Changing a nanobody against translation initiation factor IF-1

The target was translation initiation factor IF-1 from Helicobacter acinonychis: MARDDVIEVDGKVIEALPNATFKVELDNKHVVLCRISGKMRMHYIRIALGDRVKLELTPYSLDRGRITFRYK

The starting binder was this nanobody, numbered sequentially along its chain: QWQLVESGGGLVQAGGSLRLSCTASGFTFSNYTLGWYRQTAGNEREWVALIRDPTFALYADSVKGRFTISRDNAKNTVYLQMNSLKPEDTAVYYCTASREPTPEGERKRYWGQGTPVTVSS

Predicted structure:
């Protein structure tokens, strides 16, 4: 993925869905539908309601993203 | 033939303001995510602000609270209001329009030629 196709933002998990899918609310209150990254799956990182996370979005669609990091 | 044309760049002292504009021809902005990127010498282009609709805008941390993106679909124009400018905001600013792929179609992304902004101390 080219670097100008990667948009990094922070958010809070507000809903857990099947298949490691989550709704994440951004600071501006918009909700992004996210899946965890393959790297996080390989390391068995668990995401729970209320967690703060870092997302990657693309400029092609801001409504979907990928969780790449869980903050403490 | 499509075209994105930026305007409004220039030289400004630190603490000052500039308003960038970008107008499309040959296509309409409806259903596009609009944005501004910037590039300094020796670095990759970085995103600055993106807007999906008037209520959904994102900003890079380095510009939050100082820059405002807006769009006027009737004029086929996207704006970037840049306030409290700093020397580190010096860059060539590019507008972009991006569209999600359809089931049978490809994603689209258009770039302008860029407008230089210099912020002097």
């Amino acid at each position: 993925m080219a670097r100008d196709d990667v948009i990094e933002v922070d958010g809070k998990v507000i809903e857990a869905l099947p298949n490691a899918t989550f709704k994440v609310e951004l600071d501006n209150k918009h909700v992004v539908l996210c899946r965890i990254s393959g790297k996080m799956r390989m390391h068995y990182i668990r995401i729970a309601l209320g967690d703060r996370v870092k997302l990657e979005l693309t400029p092609y669609s801001l409504d979907r993203g990928r969780i790449t990091f869980r903050y403490k | 033939q499509w075209q994105l044309v930026e305007s409004g760049g220039g030289l400004v002292q630190a603490g000052g303001s500039l308003r960038l504009s970008c107008t499309a021809s040959g296509f309409t902005f409806s259903n596009y995510t609009l944005g501004w990127y910037r590039q300094t010498a020796g670095n990759e282009r970085e995103w600055v602000a993106l807007i999906r609709d008037p209520t959904f805008a994102l900003y890079a941390d380095s510009v939050k609270g100082r820059f405002t993106i807006s769009r006027d679909n009737a004029k086929n124009t996207v704006y970037l209001q840049m306030n409290s400018l700093k020397p580190e905001d010096t860059a060539v600013y590019y507008c972009t329009a991006s569209r999600e792929p359809t089931p049978e179609g490809e994603r689209k992304r258009y770039w302008g030629q860029g407008t230089p902004v210099t912020v002097s101390s």

All structures and binding outcomes here were computed rather than measured.

The first design changed the binder from F to W at position 56, in CDR2, and R to K at position 107, in CDR3. Its predicted engagement with the target remained about steady. F56 had touched the target's L26, H30 and L62, and the larger ring traded L26 for D63. Lysine lay against the target's Y60, as arginine had. The starting sequence remained the parent, the design on which further changes were made.

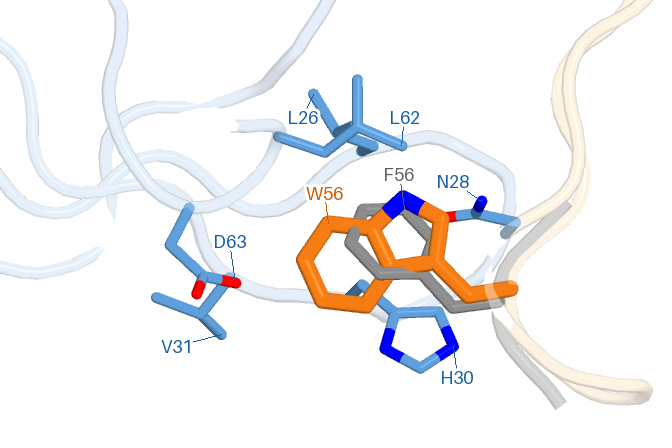
F to W at position 56 near target L26, H30, L62 and D63, with the old side chain gray, the new one orange and target residues blue. In every panel, a dashed line is a polar contact in that particular model; the discussion ignores those that don't recur across predictions.

F to Y at position 56 was predicted to favor complex formation. Tyrosine kept phenylalanine's contacts and added a hydrogen bond to the backbone of the target's L62, so its hydroxyl plausibly anchored a ring that already fitted. This design became the parent.

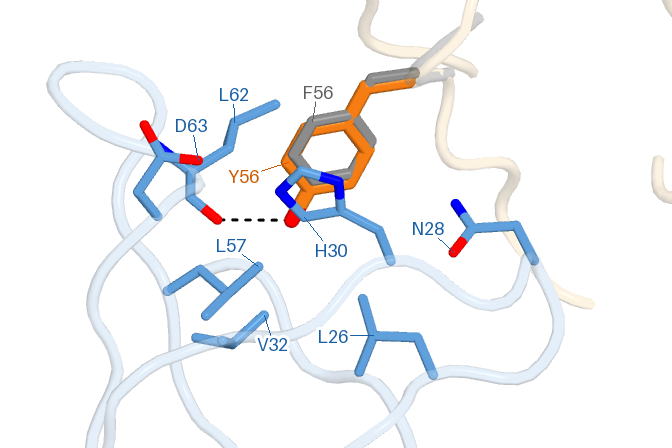
F to Y at position 56, beside target L26, H30 and L62.

With T to L at position 33, in CDR1, and R to W at position 107, predicted affinity fell sharply. Leucine could not make threonine's hydrogen bond to the backbone of the target's P59. Tryptophan spread beyond the target's Y60 to D5 and P59, while the binder's framework residues Y37 and R45 lost hold of target D4. Either change could have been responsible, and neither was kept.

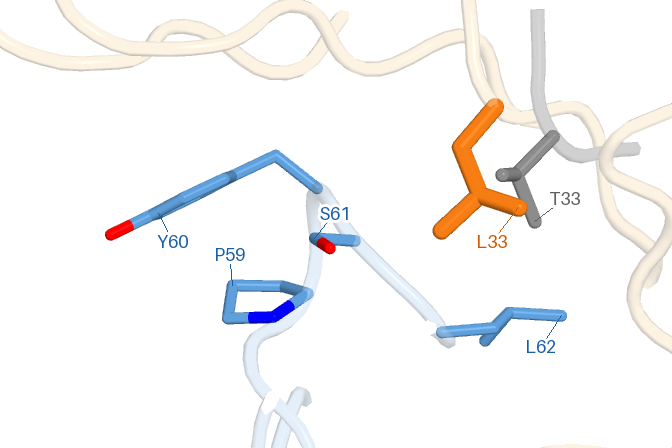
T to L at position 33, beside target P59 through L62.

When the binder took on Y to E at position 56 and R to N at position 109, in CDR3, its modelled engagement was greatly impaired. Glutamate hydrogen-bonded to the target's H30 but gave up L26 and L62. R109 had reached across the target's D4, P59 and Y60, whereas the shorter asparagine only bonded to D5. Both changes removed nonpolar contact, which may explain the loss.

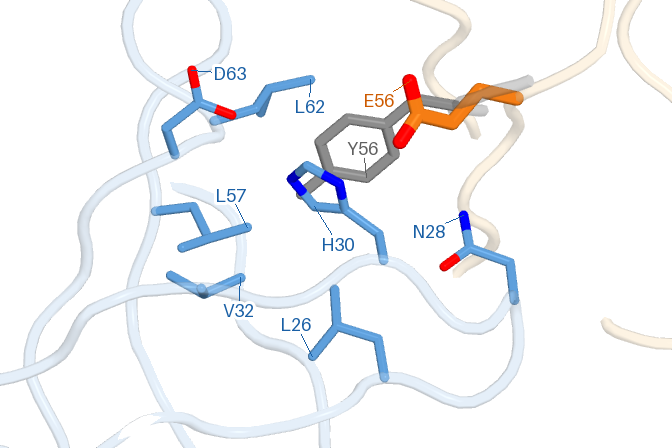
Y to E at position 56, near target L26, H30 and L62.

The next change was R to L at position 99, in CDR3. The predicted outcome for binding was essentially no change. Both side chains only grazed the target's Y60, so the charge there seemed to matter little. The parent stayed as it was.

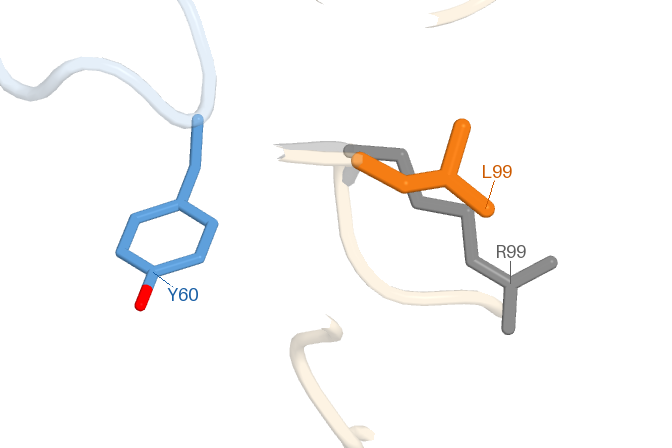
R to L at position 99, with target Y60.

For the design with T to N at position 33 and R to S at position 52, in CDR2, predicted engagement intensified slightly. Asparagine kept the hydrogen bond to the target's P59 backbone and added one to that of Y60, as a polar amide is suited to do. Serine gave up arginine's salt bridge with target D63 and scarcely reached L62. The two effects could not be separated, and both changes entered the parent.

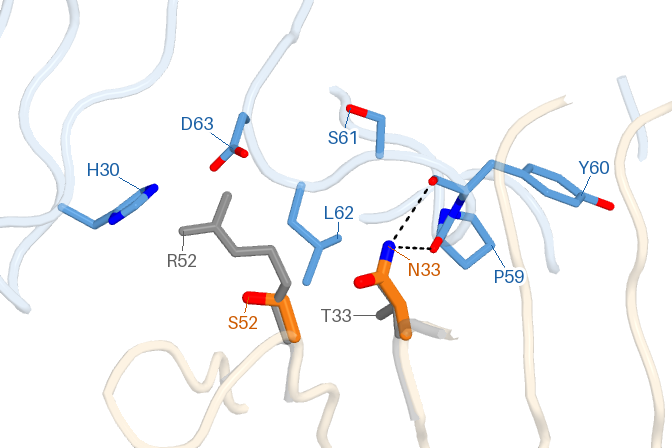
T to N at position 33 and R to S at position 52, near target P59 through D63.

S to A at position 98 with R to T at position 99, both in CDR3, slightly favored complex formation in the prediction. Alanine rested against the target's P59 and Y60 as serine had, and position 99 stayed at the fringe. A methyl group may suit those rings, but the contacts did not explain the gain, and salt bridges to target R64 and D4 even disappeared. Both changes were carried forward.

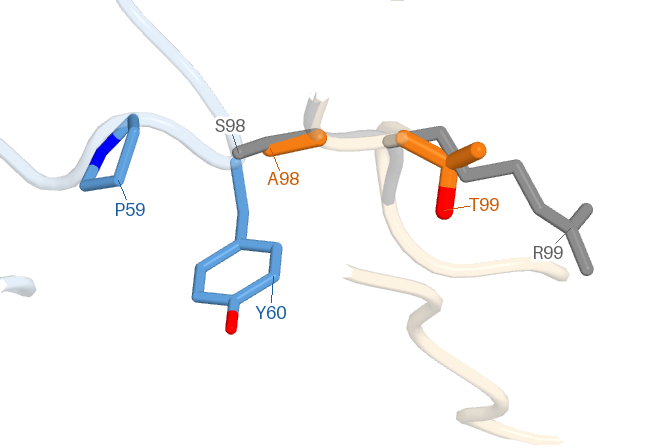
S to A at position 98 and R to T at position 99, beside target P59 and Y60.

With Y to W at position 56, computed affinity fell slightly. Tryptophan retained contact with the target's H30 and L62, reached L26 and hydrogen-bonded to H30, but lost the bond to the L62 backbone. The new contacts apparently did not quite repay that loss, and tyrosine stayed.

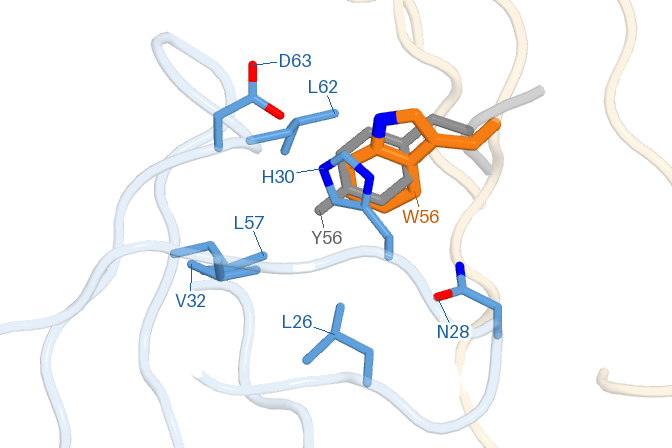
Y to W at position 56, among target L26, H30 and L62.

When the binder took on Y to A at position 56 and K to I at position 108, in CDR3, its predicted engagement was roughly preserved. Alanine touched the target's H30 but lost L62, and either residue at 108 merely brushed target Y60. Salt bridges from binder K64 to target D27 and binder E100 to target R64 appeared and may have compensated. The parent was retained.

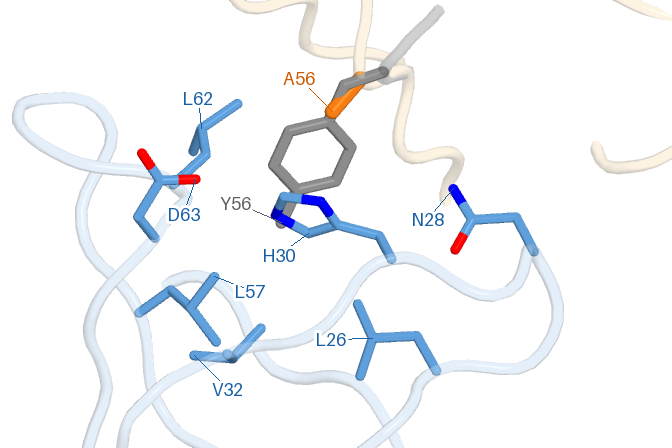
Y to A at position 56, near target H30 and L62.

Two changes were then made in CDR3: E to V at position 100 and R to N at position 107. The predicted outcome for binding was a steep decline. In the parent, E100 made a backbone-to-backbone hydrogen bond with the target's Y60, and R107 leaned on the same residue. The new design could not be placed reliably on the target, so a disturbed hold on Y60 was only a possible explanation.

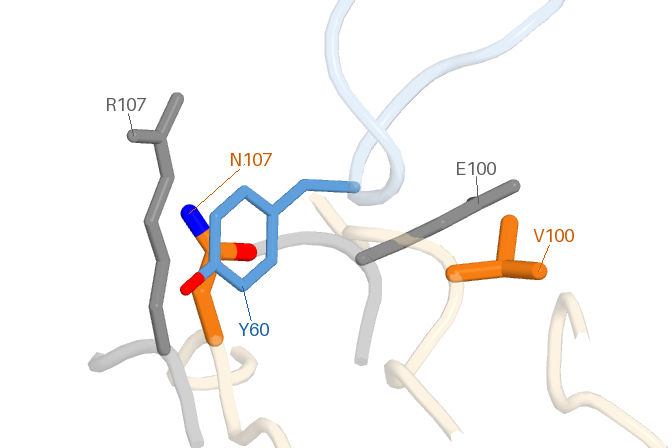
E to V at position 100 and R to N at position 107, with target Y60.

For the design with Y to R at position 56 and A to D at position 98, predicted engagement faded severely. No trustworthy bound arrangement emerged, so there were no new contacts to read. Both changes put charge where the parent had met largely nonpolar target groups, L62 at one site and P59 and Y60 at the other. Shedding water from those charges may have been too costly.

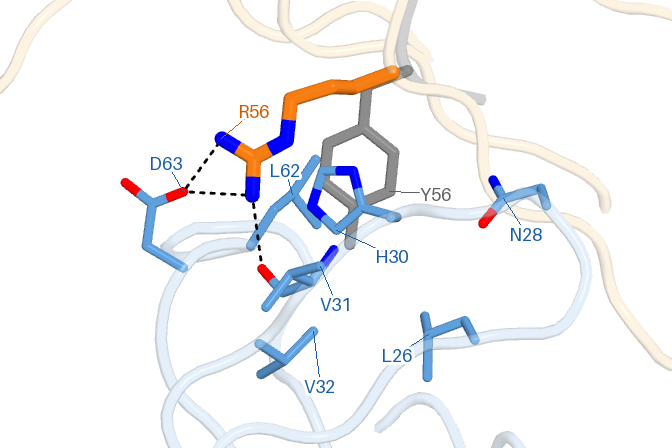
Y to R at position 56, near target H30, L62 and D63.

Y to W at position 56 with A to P at position 57 was predicted to disfavor complex formation. Proline preserved alanine's backbone hydrogen bond to the target's N28, but tryptophan now lay against N28 and H30 without touching L62. Since tryptophan alone had cost only a little, proline may have stiffened CDR2 in a less suitable shape.

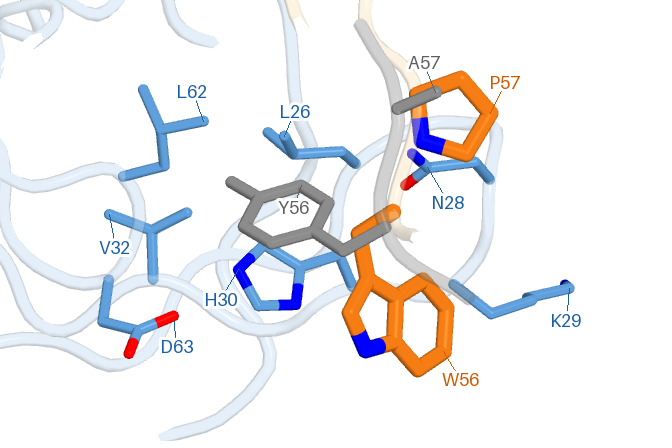
Y to W at position 56 and A to P at position 57, beside target N28, H30 and L62.

With Y to S at position 56 and L to F at position 58, modelled affinity fell. Serine kept only the target's H30. L58 had touched target V9 and L62, and phenylalanine added I7, L26, H30 and L57. However, the binder shifted and lost hydrogen bonds to the target's P59 and D4 backbones, suggesting that local gains came at the expense of the wider fit.

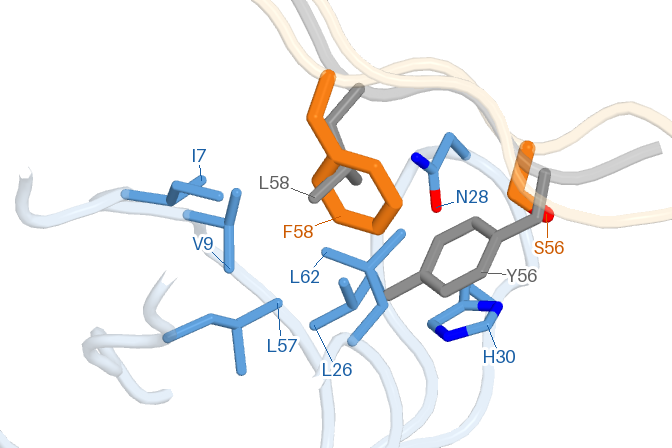
L to F at position 58 and Y to S at position 56, near target I7, V9, H30 and L62.

When the binder took on N to L at position 33 and R to S at position 109, its predicted engagement was greatly impaired. Leucine lost the hydrogen bond to the target's P59 backbone. Serine lost arginine's contacts with target D4, D5, P59 and Y60, and the binder moved so that both new residues met target M1. This echoed earlier losses at these positions, though neither was changed alone.

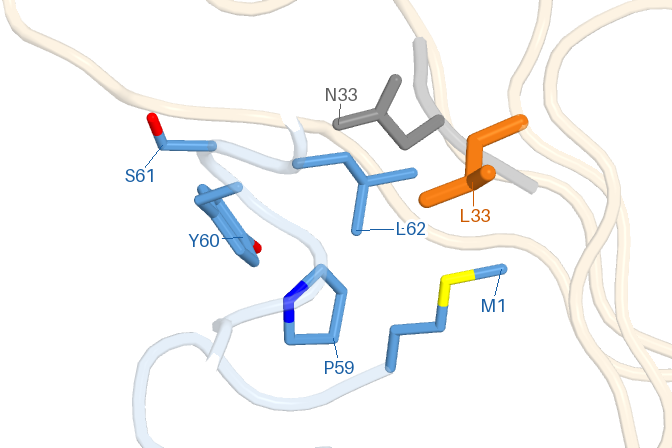
N to L at position 33, with target M1, P59 and L62.

A single change was made to the parent: Y to A at position 56. The predicted outcome for binding was a decline. Alanine kept the target's H30 but lost both the contact and the hydrogen bond with L62, the probable cause. The same change had been tolerated alongside isoleucine at 108, whose own marginal contact did not explain the difference.

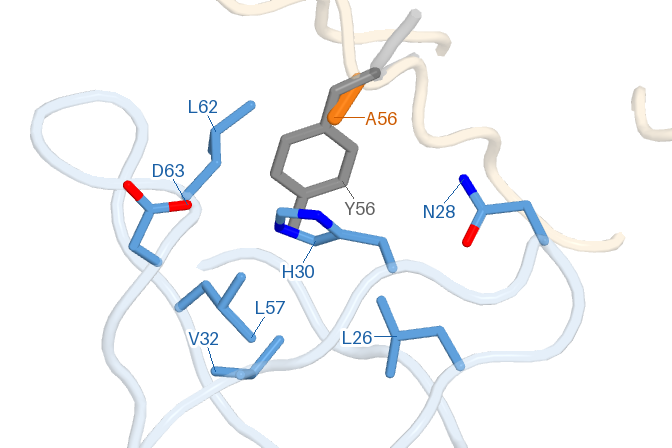
Y to A at position 56, beside target L26, H30 and L62.

The best design overall was the seventh, carrying N33, S52, Y56, A98 and T99. It was predicted to bind far better than the start, with moderate confidence in its modelled interface. Its sequence was: QWQLVESGGGLVQAGGSLRLSCTASGFTFSNYNLGWYRQTAGNEREWVALISDPTYALYADSVKGRFTISRDNAKNTVYLQMNSLKPEDTAVYYCTAATEPTPEGERKRYWGQGTPVTVSS

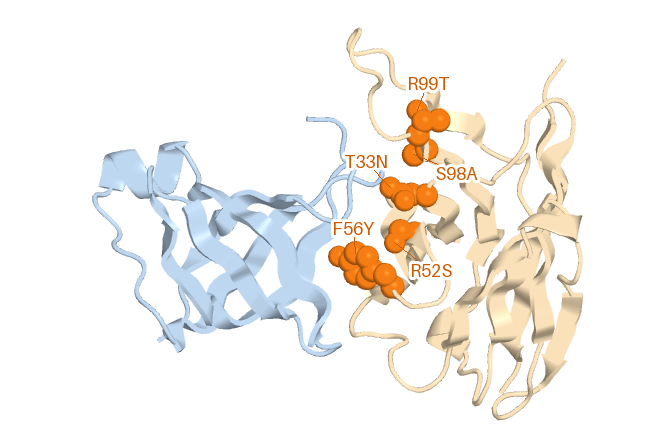
The whole final complex, with the target pale blue, the binder pale orange and side chains that differ from the start as orange spheres.

Taken together, the predictions favored a binder that held the target's loop from P59 to L62 along with its acidic D4 and D5. The clearest preference was tyrosine at binder position 56, offering a ring for target H30 and L62 and a hydrogen bond to the L62 backbone. Paired changes pointed, less firmly, to a small hydrogen-bonding residue at 33, a small uncharged one at 98, leucine at 58 and arginine at 109, with E100 and a long basic side chain at 107 beside target Y60. The binder's Y37, R45 and W111 met target D4, and its W47 and L50 covered target I7, though none was varied.

The predictions argued against trimming position 56 to alanine and, within pairs, against charge at 56 or 98, leucine at 33, proline at 57, extra bulk at 58 and a short side chain at 109. They favored preserving hydrogen bonds to the target's backbone over simply adding contact.